The binder covered the edge of a β-sheet and the neighbouring helix and loops on its target, a thioesterase domain-containing protein from Brevundimonas. All structures and binding outcomes here were computational estimates, and none was measured.

Target sequence: MTTAFSHPLRVRWAEVDAQGVVFNPNYFLYADVAATEFLRALGVVQTSTPDLLESYVVDARASFRAPARFDDLLDIGVRVDRIGRSSYALRIDVMRDGAVLVEVWLTYVRAVDGASIPLSETFRLALAATTSAGESSEDGKP

Starting design, an 80-residue minibinder: GIIEMEIRIRMPNPDDHAAQVAAGRKMKEVARKRGLRIISMSMRPRVVPAEEDEDDDDGLRIEYTLRFRLRRRRAGDDAQ

Co-folded model of the target and the binder:
């Protein structure tokens, strides 16, 4: 089993309401920060910048189990959920002390001039390596 | 049980996180007044026709739809 990626993040005043509770849309900001750090850890910021600059979020969803509050130290886990021809999806878990507070799904499509184009092979292989390493101890065939 | 509501944002600046937060604040107030809890949210971009008083040369704008799912609040729900 590979070590799951997570990024630590402290909740700041700019992100909370008067009661110190994070506004729901700010979880997408947290997810974007952690996703960028995940891709940096894979080296793709250095090797696959065109894929990143040409990728757009076409769907973002969040499910709220419990609120995060000012000064919480969050662990934001990121994993690859799906790799398509021109798209990829990330699953992001916003956690506090091992408990999932918010589940986030982000779907990206690579596109130029309004038309989708395939992910580069380098980028695709980098994403796939995170799933293959986690599956190497288990044959995916039933 | 589940109520869906949406807020559409027509933004001159696609990086305007303040507009997203303002929409979230409005929905939280609606939820509070109606005894509801927000349980999920989604956000999608759409290309839409420009309104008559907008100065877009091609007649199109980007609209972000924030869709919220809510349920009635229960005893034991966080008050926040």
């Amino acid at each position: 089993m590979t070590t799951a990626f997570s990024h630590p993040l402290r909740v700041r005043w700019a992100e909370v309401d008067a009661q110190g509770v994070v506004f729901n849309p700010n979880y997408f900001l947290y997810a974007d920060v952690a996703a960028t750090e995940f891709l940096r850890a894979l080296g793709v910021v250095q090797t696959s910048t065109p894929d990143l600059l040409e990728s757009y979020v076409v769907d973002a969803r969040a499910s709220f189990r419990a609120p995060a509050r000012f000064d919480d130290l969050l662990d934001i886990g990121v994993r690859v959920d799906r790799i398509g021809r021109s798209s990829y999806a990330l699953r992001i878990d916003v956690m506090r002390d091992g408990a999932v507070l918010v589940e986030v799904w982000l779907t990206y499509v690579r596109a130029v001039d309004g038309a989708s184009i395939p992910l580069s092979e380098t980028f695709r292989l980098a994403l796939a390596a995170t799933t293959s390493a986690g599956e190497s101890s288990e044959d995916g065939k039933p | 049980g589940i109520i869906e509501m949406e807020i559409r944002i027509r933004m001159p600046n696609p990086d305007d996180h303040a507009a997203q937060v303002a929409a979230g604040r409005k929905m939280k107030e609606v939820a509070r007044k109606r005894g509801l809890r927000i349980i999920s949210m989604s956000m999608r971009p759409r290309v839409v026709p420009a309104e008559e008083d907008e100065d877009d040369d091609d007649g199109l704008r980007i609209e972000y739809t924030l869709r919220f799912r809510l349920r009635r609040r229960r005893a034991g729900d966080d008050a926040q």

The binder's second strand paired with the sheet edge, with backbone hydrogen bonds from I39, M41 and M43 to target F64, A62 and A60, respectively. The M41 side chain lay among target N24, P25, F28 and F64. From the binder's first helix, H17 met target L29, V21 and R25 rested on target F23, and K28 formed a salt bridge with target D17. This was the initial working design.

In trial 1, Q80I ranked about equally with the working design for predicted binding. The glutamine at the end of the binder's tail had only grazed target Q19 and V21, whereas isoleucine settled against target F64, A66 and P67. That nonpolar contact brought no evident benefit, and the mutation was not kept.

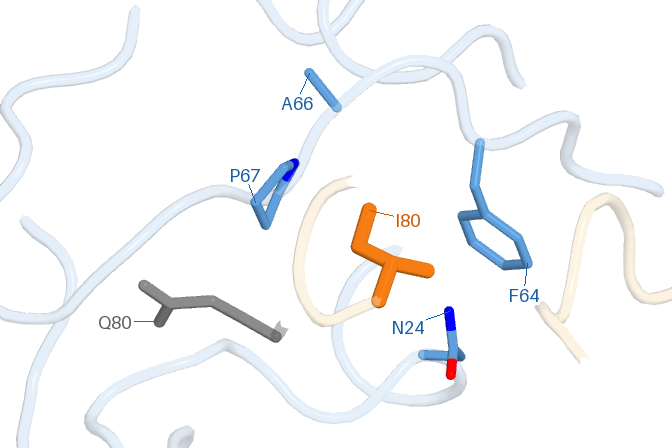
Q80I, with the old binder laid onto the new pose, showing the old side chain in gray, the new in orange, and target N24, F64, A66 and P67 in blue. Throughout, dashed lines are the polar contacts of just the one model drawn; the text goes by what most predictions agree on, which may be fewer bonds.

Trial 2 introduced R44S, which tended to leave modelled binding alone. On the binder's second strand, arginine had lain against target D59 and formed a salt bridge with it, while serine scarcely reached target V58 and D59. The bridge from binder D78 to target R69 also disappeared, so neither charge pair seemed essential. R44 stayed.

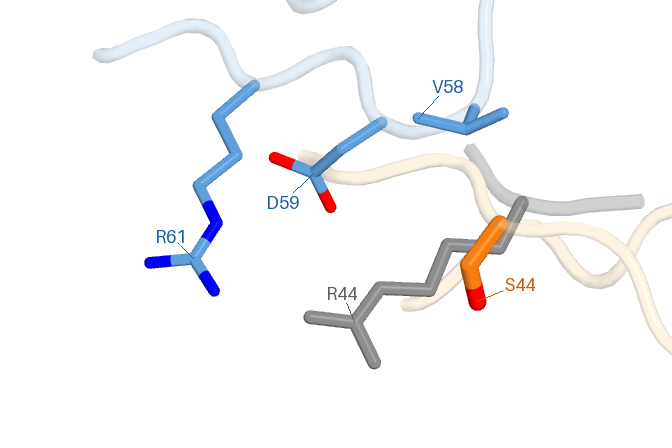
R44S beside target V58, D59 and R61.

With Q20M/D78A/Q80A in trial 3, the predicted complex was about as tight as with the working design. Methionine on the first helix brushed target P25, as glutamine had. Neither tail alanine held a steady contact, so the hold of D78 on target P67 and R69 was lost, while binder R37 gained a hydrogen bond to the backbone of target F64. Nothing was carried forward.

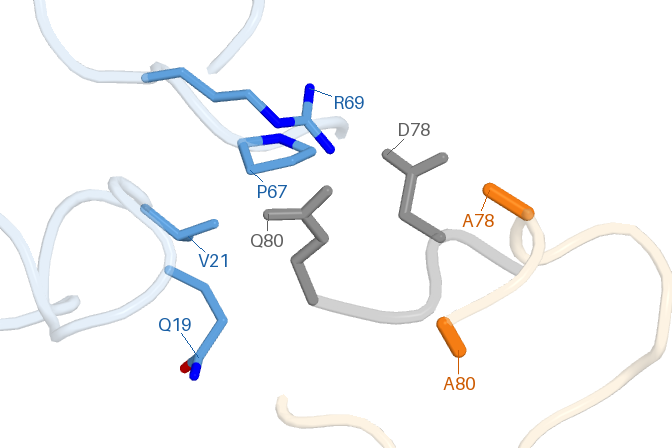
D78A and Q80A with target Q19, V21, P67 and R69.

Trial 4 tried I39Y/M41V/D78F; binding dropped, per the model, and the set was discarded. Both strand positions kept their backbone hydrogen bonds, but valine reached only target F28 and F64, giving up methionine's contact with target N24 and P25. Phenylalanine in the tail lost the contacts of D78. Because those had also gone in trial 3 without apparent cost, the shorter side chain at binder position 41 was a plausible cause, though it was not isolated.

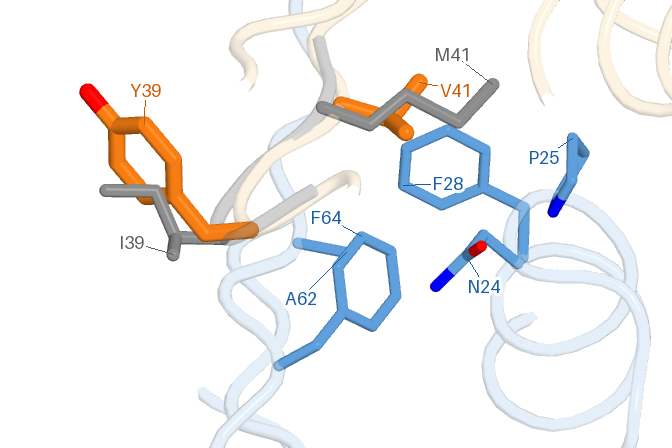
M41V and I39Y with target N24, P25, F28, A62 and F64.

Trial 5, K28E/R44S/R61D, was a large predicted regression from the working design and was not adopted. The variant could not be placed reliably on the target. R44S alone had been tolerated, which cast suspicion on the charge reversals. K28E put an acid where lysine had paired with target D17, and R61D, on the binder's third strand, changed a residue with no lasting target contact. Repulsion or a disturbed binder fold was possible, but the mutations could not be separated.

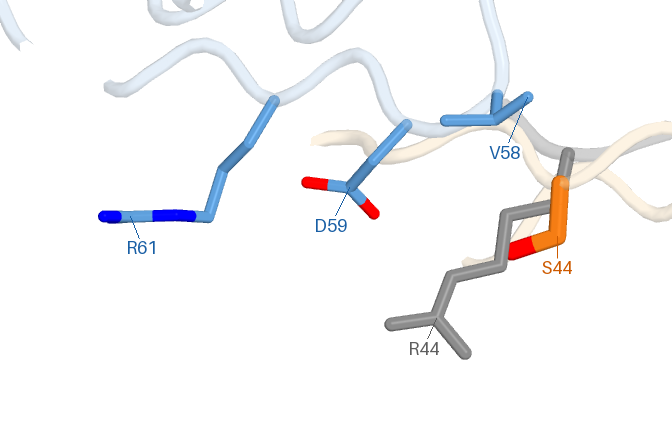
R44S shown with target V58, D59 and R61.

Benchmarked against the working design, M41W in trial 6 ranked far lower for predicted binding. Methionine had fitted between the target's helix and target F64, whereas tryptophan yielded no dependable bound arrangement. The rigid indole was probably too bulky for a space that suited a flexible chain. M41 was retained.

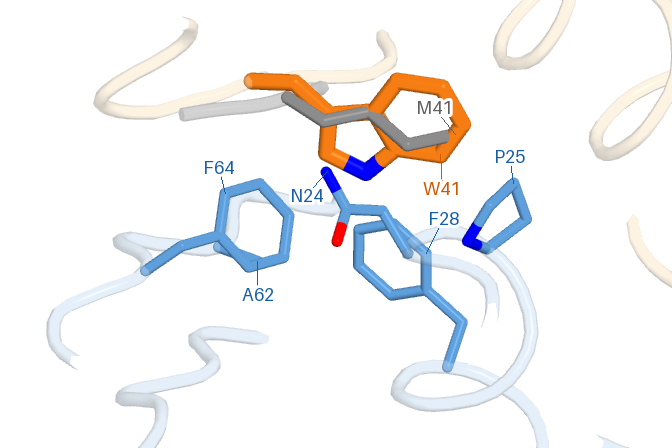
M41W with target N24, P25, F28, A62 and F64.

Trial 7 brought S40T/M43Q/D78N, which made little difference to computed binding. On the second strand, threonine rested on target S63, which serine had only skimmed. Glutamine preserved methionine's contact with target F28 and its backbone bond to target A60, suggesting that a polar chain of similar length could serve. Asparagine in the tail let go of target P67 and R69. The working design stood.

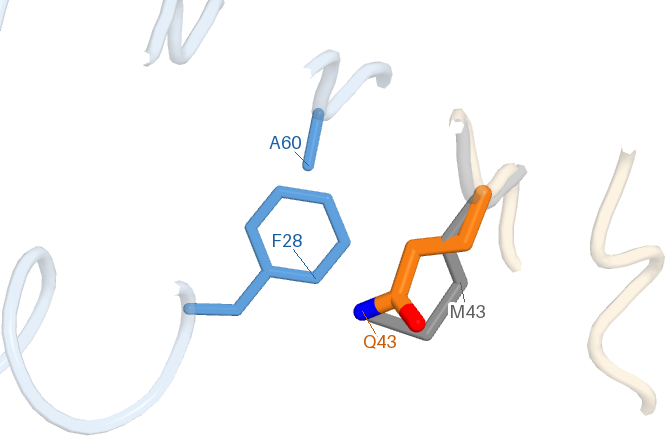
M43Q beside target F28 and A60.

The complex bearing M41G in trial 8 was predicted to be far looser than that of the working design, and no trustworthy placement emerged. Glycine removed the side chain that had touched target N24, P25, F28 and F64, and may also have made the strand too flexible. Together with M41W, this suggested a space that had to be filled without crowding. Methionine stayed.

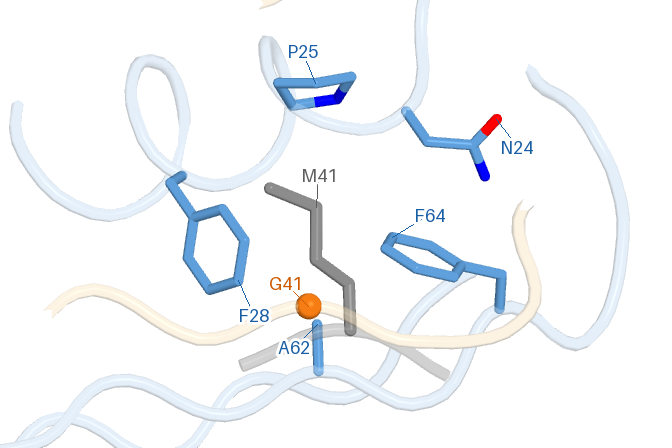
M41G with target N24, P25, F28, A62 and F64.

Trial 9 tried D78P; modelled binding held steady. Proline in the tail still leaned on target P67 but could not form aspartate's salt bridge with target R69, further evidence that this bridge added little. The mutation was left out.

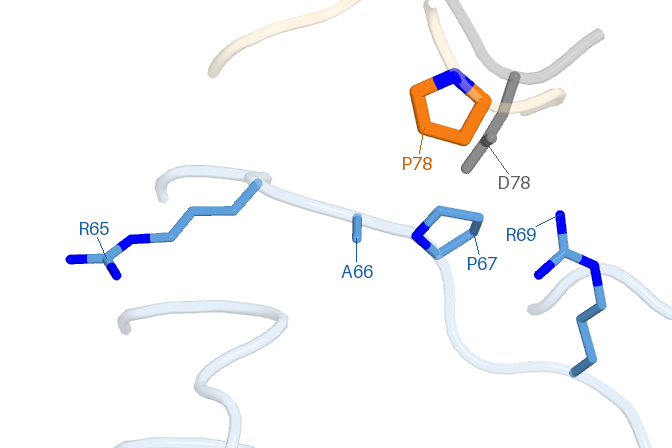
D78P near target R65, A66, P67 and R69.

Trial 10, I38S/M41R/R44K, was a severe computed regression from the working design and was set aside. With no reliable pose, only the old contacts of these strand residues offered clues. Serine removed a hydrophobic partner of target F64, arginine brought charge to the largely nonpolar site of binder M41, and lysine conserved the charge facing target D59. The earlier sensitivity of position 41 made M41R a likely contributor, but I38S could also have mattered.

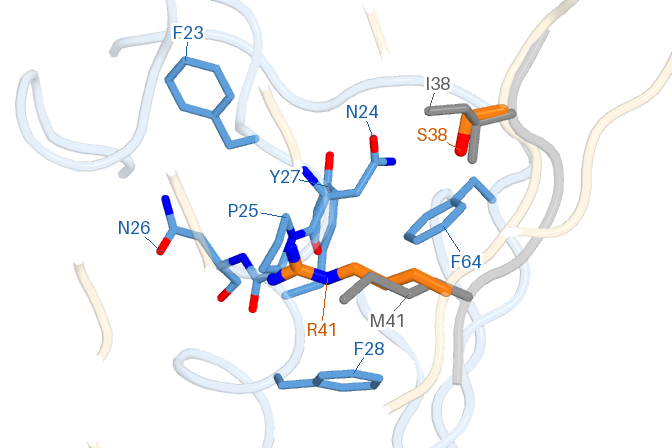
M41R and I38S, with the variant laid onto the earlier design's pose, near target F23, N24, P25, F28 and F64.

Compared with the working design, D16Y/H17R/P45A in trial 11 ranked far higher for predicted binding. On the first helix, D16 had made no steady contact, whereas tyrosine lay against target D32 and V57 and hydrogen-bonded to that aspartate. Arginine kept histidine's contact with target L29, added target F28, and hydrogen-bonded to the backbone of target P25. On the second strand, alanine still touched target V58 and now formed a backbone hydrogen bond with it, plausibly through the amide hydrogen that proline lacks.

Binder P14 also came to rest on target Y56, and binder Q20 on target F28, while D78 lost its hold on target P67 and R69. Longer strand pairing, broader packing and less negative charge near target D32 could each have helped, so no single mutation could be credited. All three entered the working design.

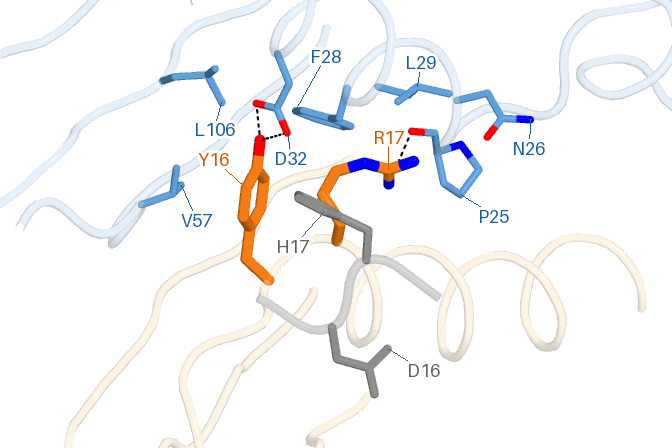
H17R and D16Y, with the old binder laid onto the new pose, near target P25, F28, L29, D32, V57 and L106.

Trial 12 introduced Q80N, which left predicted binding much as it was. The terminal glutamine had been resting on target P67, and the shorter asparagine only brushed target P67 and R69. Binder M41 also lost contact with target F28, at no evident cost. Q80 remained.

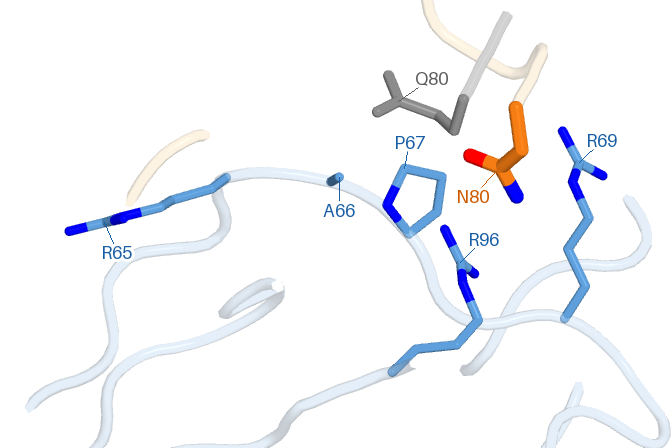
Q80N near target R65, A66, P67, R69 and R96.

With Q20L in trial 13, the complex was predicted to be tighter than with the working design. Both residues at this helix position lay against target F28, but nonpolar leucine probably suited the aromatic ring better than an amide did. New contacts also appeared between binder Y16 and target A60 and between binder M43 and target V57, and the backbone of binder A79 hydrogen-bonded to target R69. Q20L was carried forward.

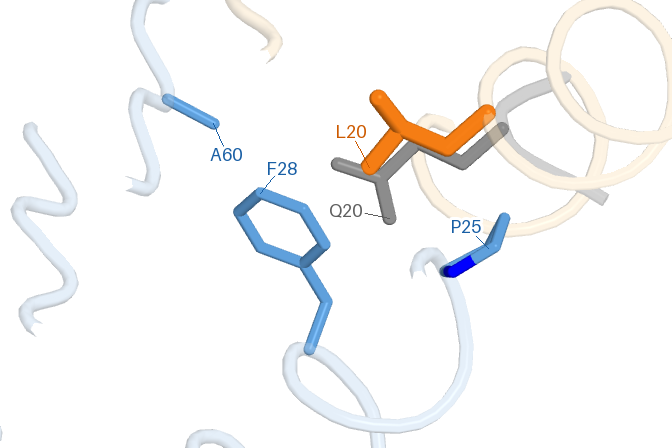
Q20L with target P25, F28 and A60.

Trial 14 tried I39L; binding stayed level, per the model. Leucine kept isoleucine's backbone hydrogen bond to target F64, consistent with a strand position that worked through its main chain. The contact between binder M43 and target V57 vanished without apparent penalty. I39 was kept.

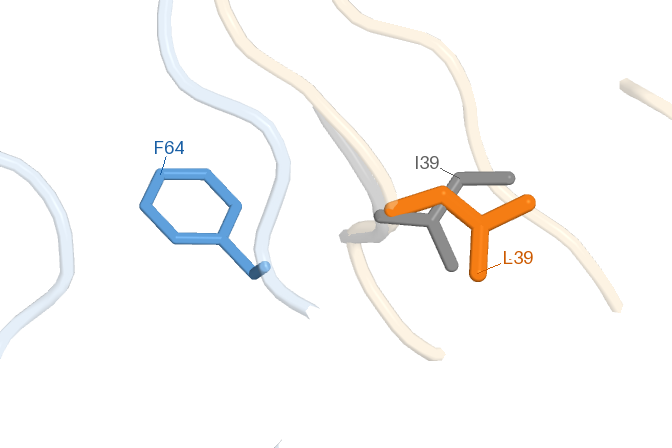
I39L beside target F64.

Trial 15, R61W/D78P/Q80N, brought essentially no predicted change from the working design and was not taken up. Neither arginine nor tryptophan at binder position 61 engaged the target steadily. In the tail, D78 and Q80 had both grazed target R69; proline now rested on target P67, and asparagine skimmed target V21 and P67. The hydrogen bond from binder A79 to target R69 was lost.

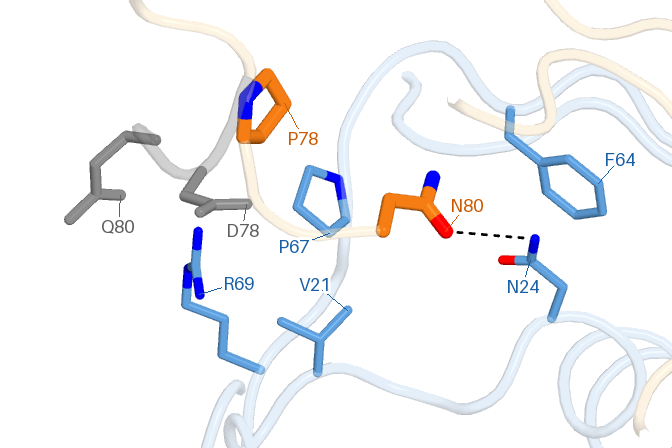
Q80N and D78P, with the old binder laid onto the new pose, near target V21, N24, F64, P67 and R69.

In trial 16, Q80N, now in the presence of L20, ranked about equally with the working design for predicted binding. The binder's terminus traded a faint touch on target R69 for similarly faint ones on target D17 and V21. Binder A79 again lost its hydrogen bond, which therefore seemed an unlikely source of the gain from Q20L. The working design was unchanged.

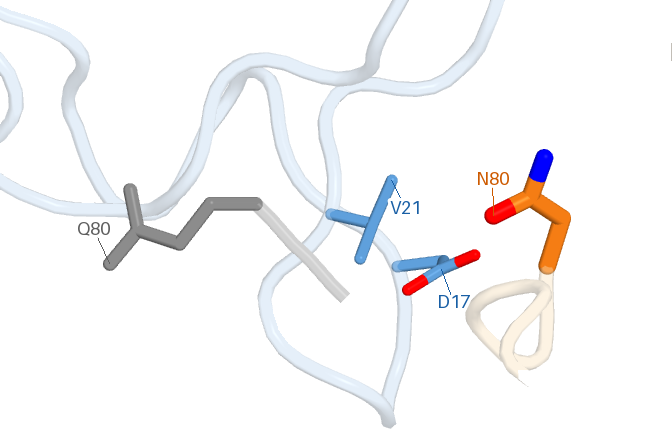
Q80N, with the old binder laid onto the new pose, near target D17 and V21.

The best design overall carried D16Y/H17R/Q20L/P45A. It ranked far above the start for predicted binding, and its interface was modelled with confidence.

Final sequence: GIIEMEIRIRMPNPDYRAALVAAGRKMKEVARKRGLRIISMSMRARVVPAEEDEDDDDGLRIEYTLRFRLRRRRAGDDAQ

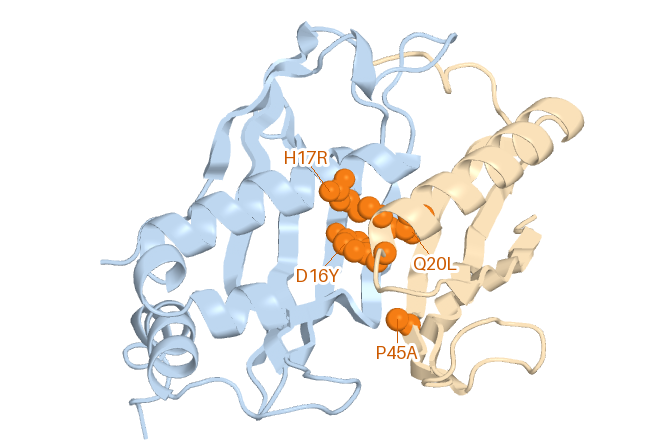
The whole final complex, with the target pale blue, the binder pale orange, and side chains that differ from the start as orange spheres.

The predictions favored a binder strand that paired with target F64, A62, A60 and V58 through the backbone at positions 39, 41, 43 and 45, with alanine rather than proline at 45. Binder position 41 did best with a flexible, medium-sized hydrophobic chain, methionine, with I38 also covering target F64. On the binder's helix, the predictions favored nonpolar L20 against target F28 and, as part of a joint change, aromatic Y16 and cationic R17. In the final model, Y16 lay among target F28, V57, A60 and L106 and hydrogen-bonded to target D32, with which R17 formed a salt bridge.

The clearest things to avoid were glycine and tryptophan at binder position 41. Valine or arginine there, serine at 38, and acids at 28 and 61 were disfavored only in combinations, so a positive residue facing target D17 remained a prudent but unproven choice. The salt bridge from binder R44 appeared dispensable, and changes to the tail shifted contacts without improving predicted binding.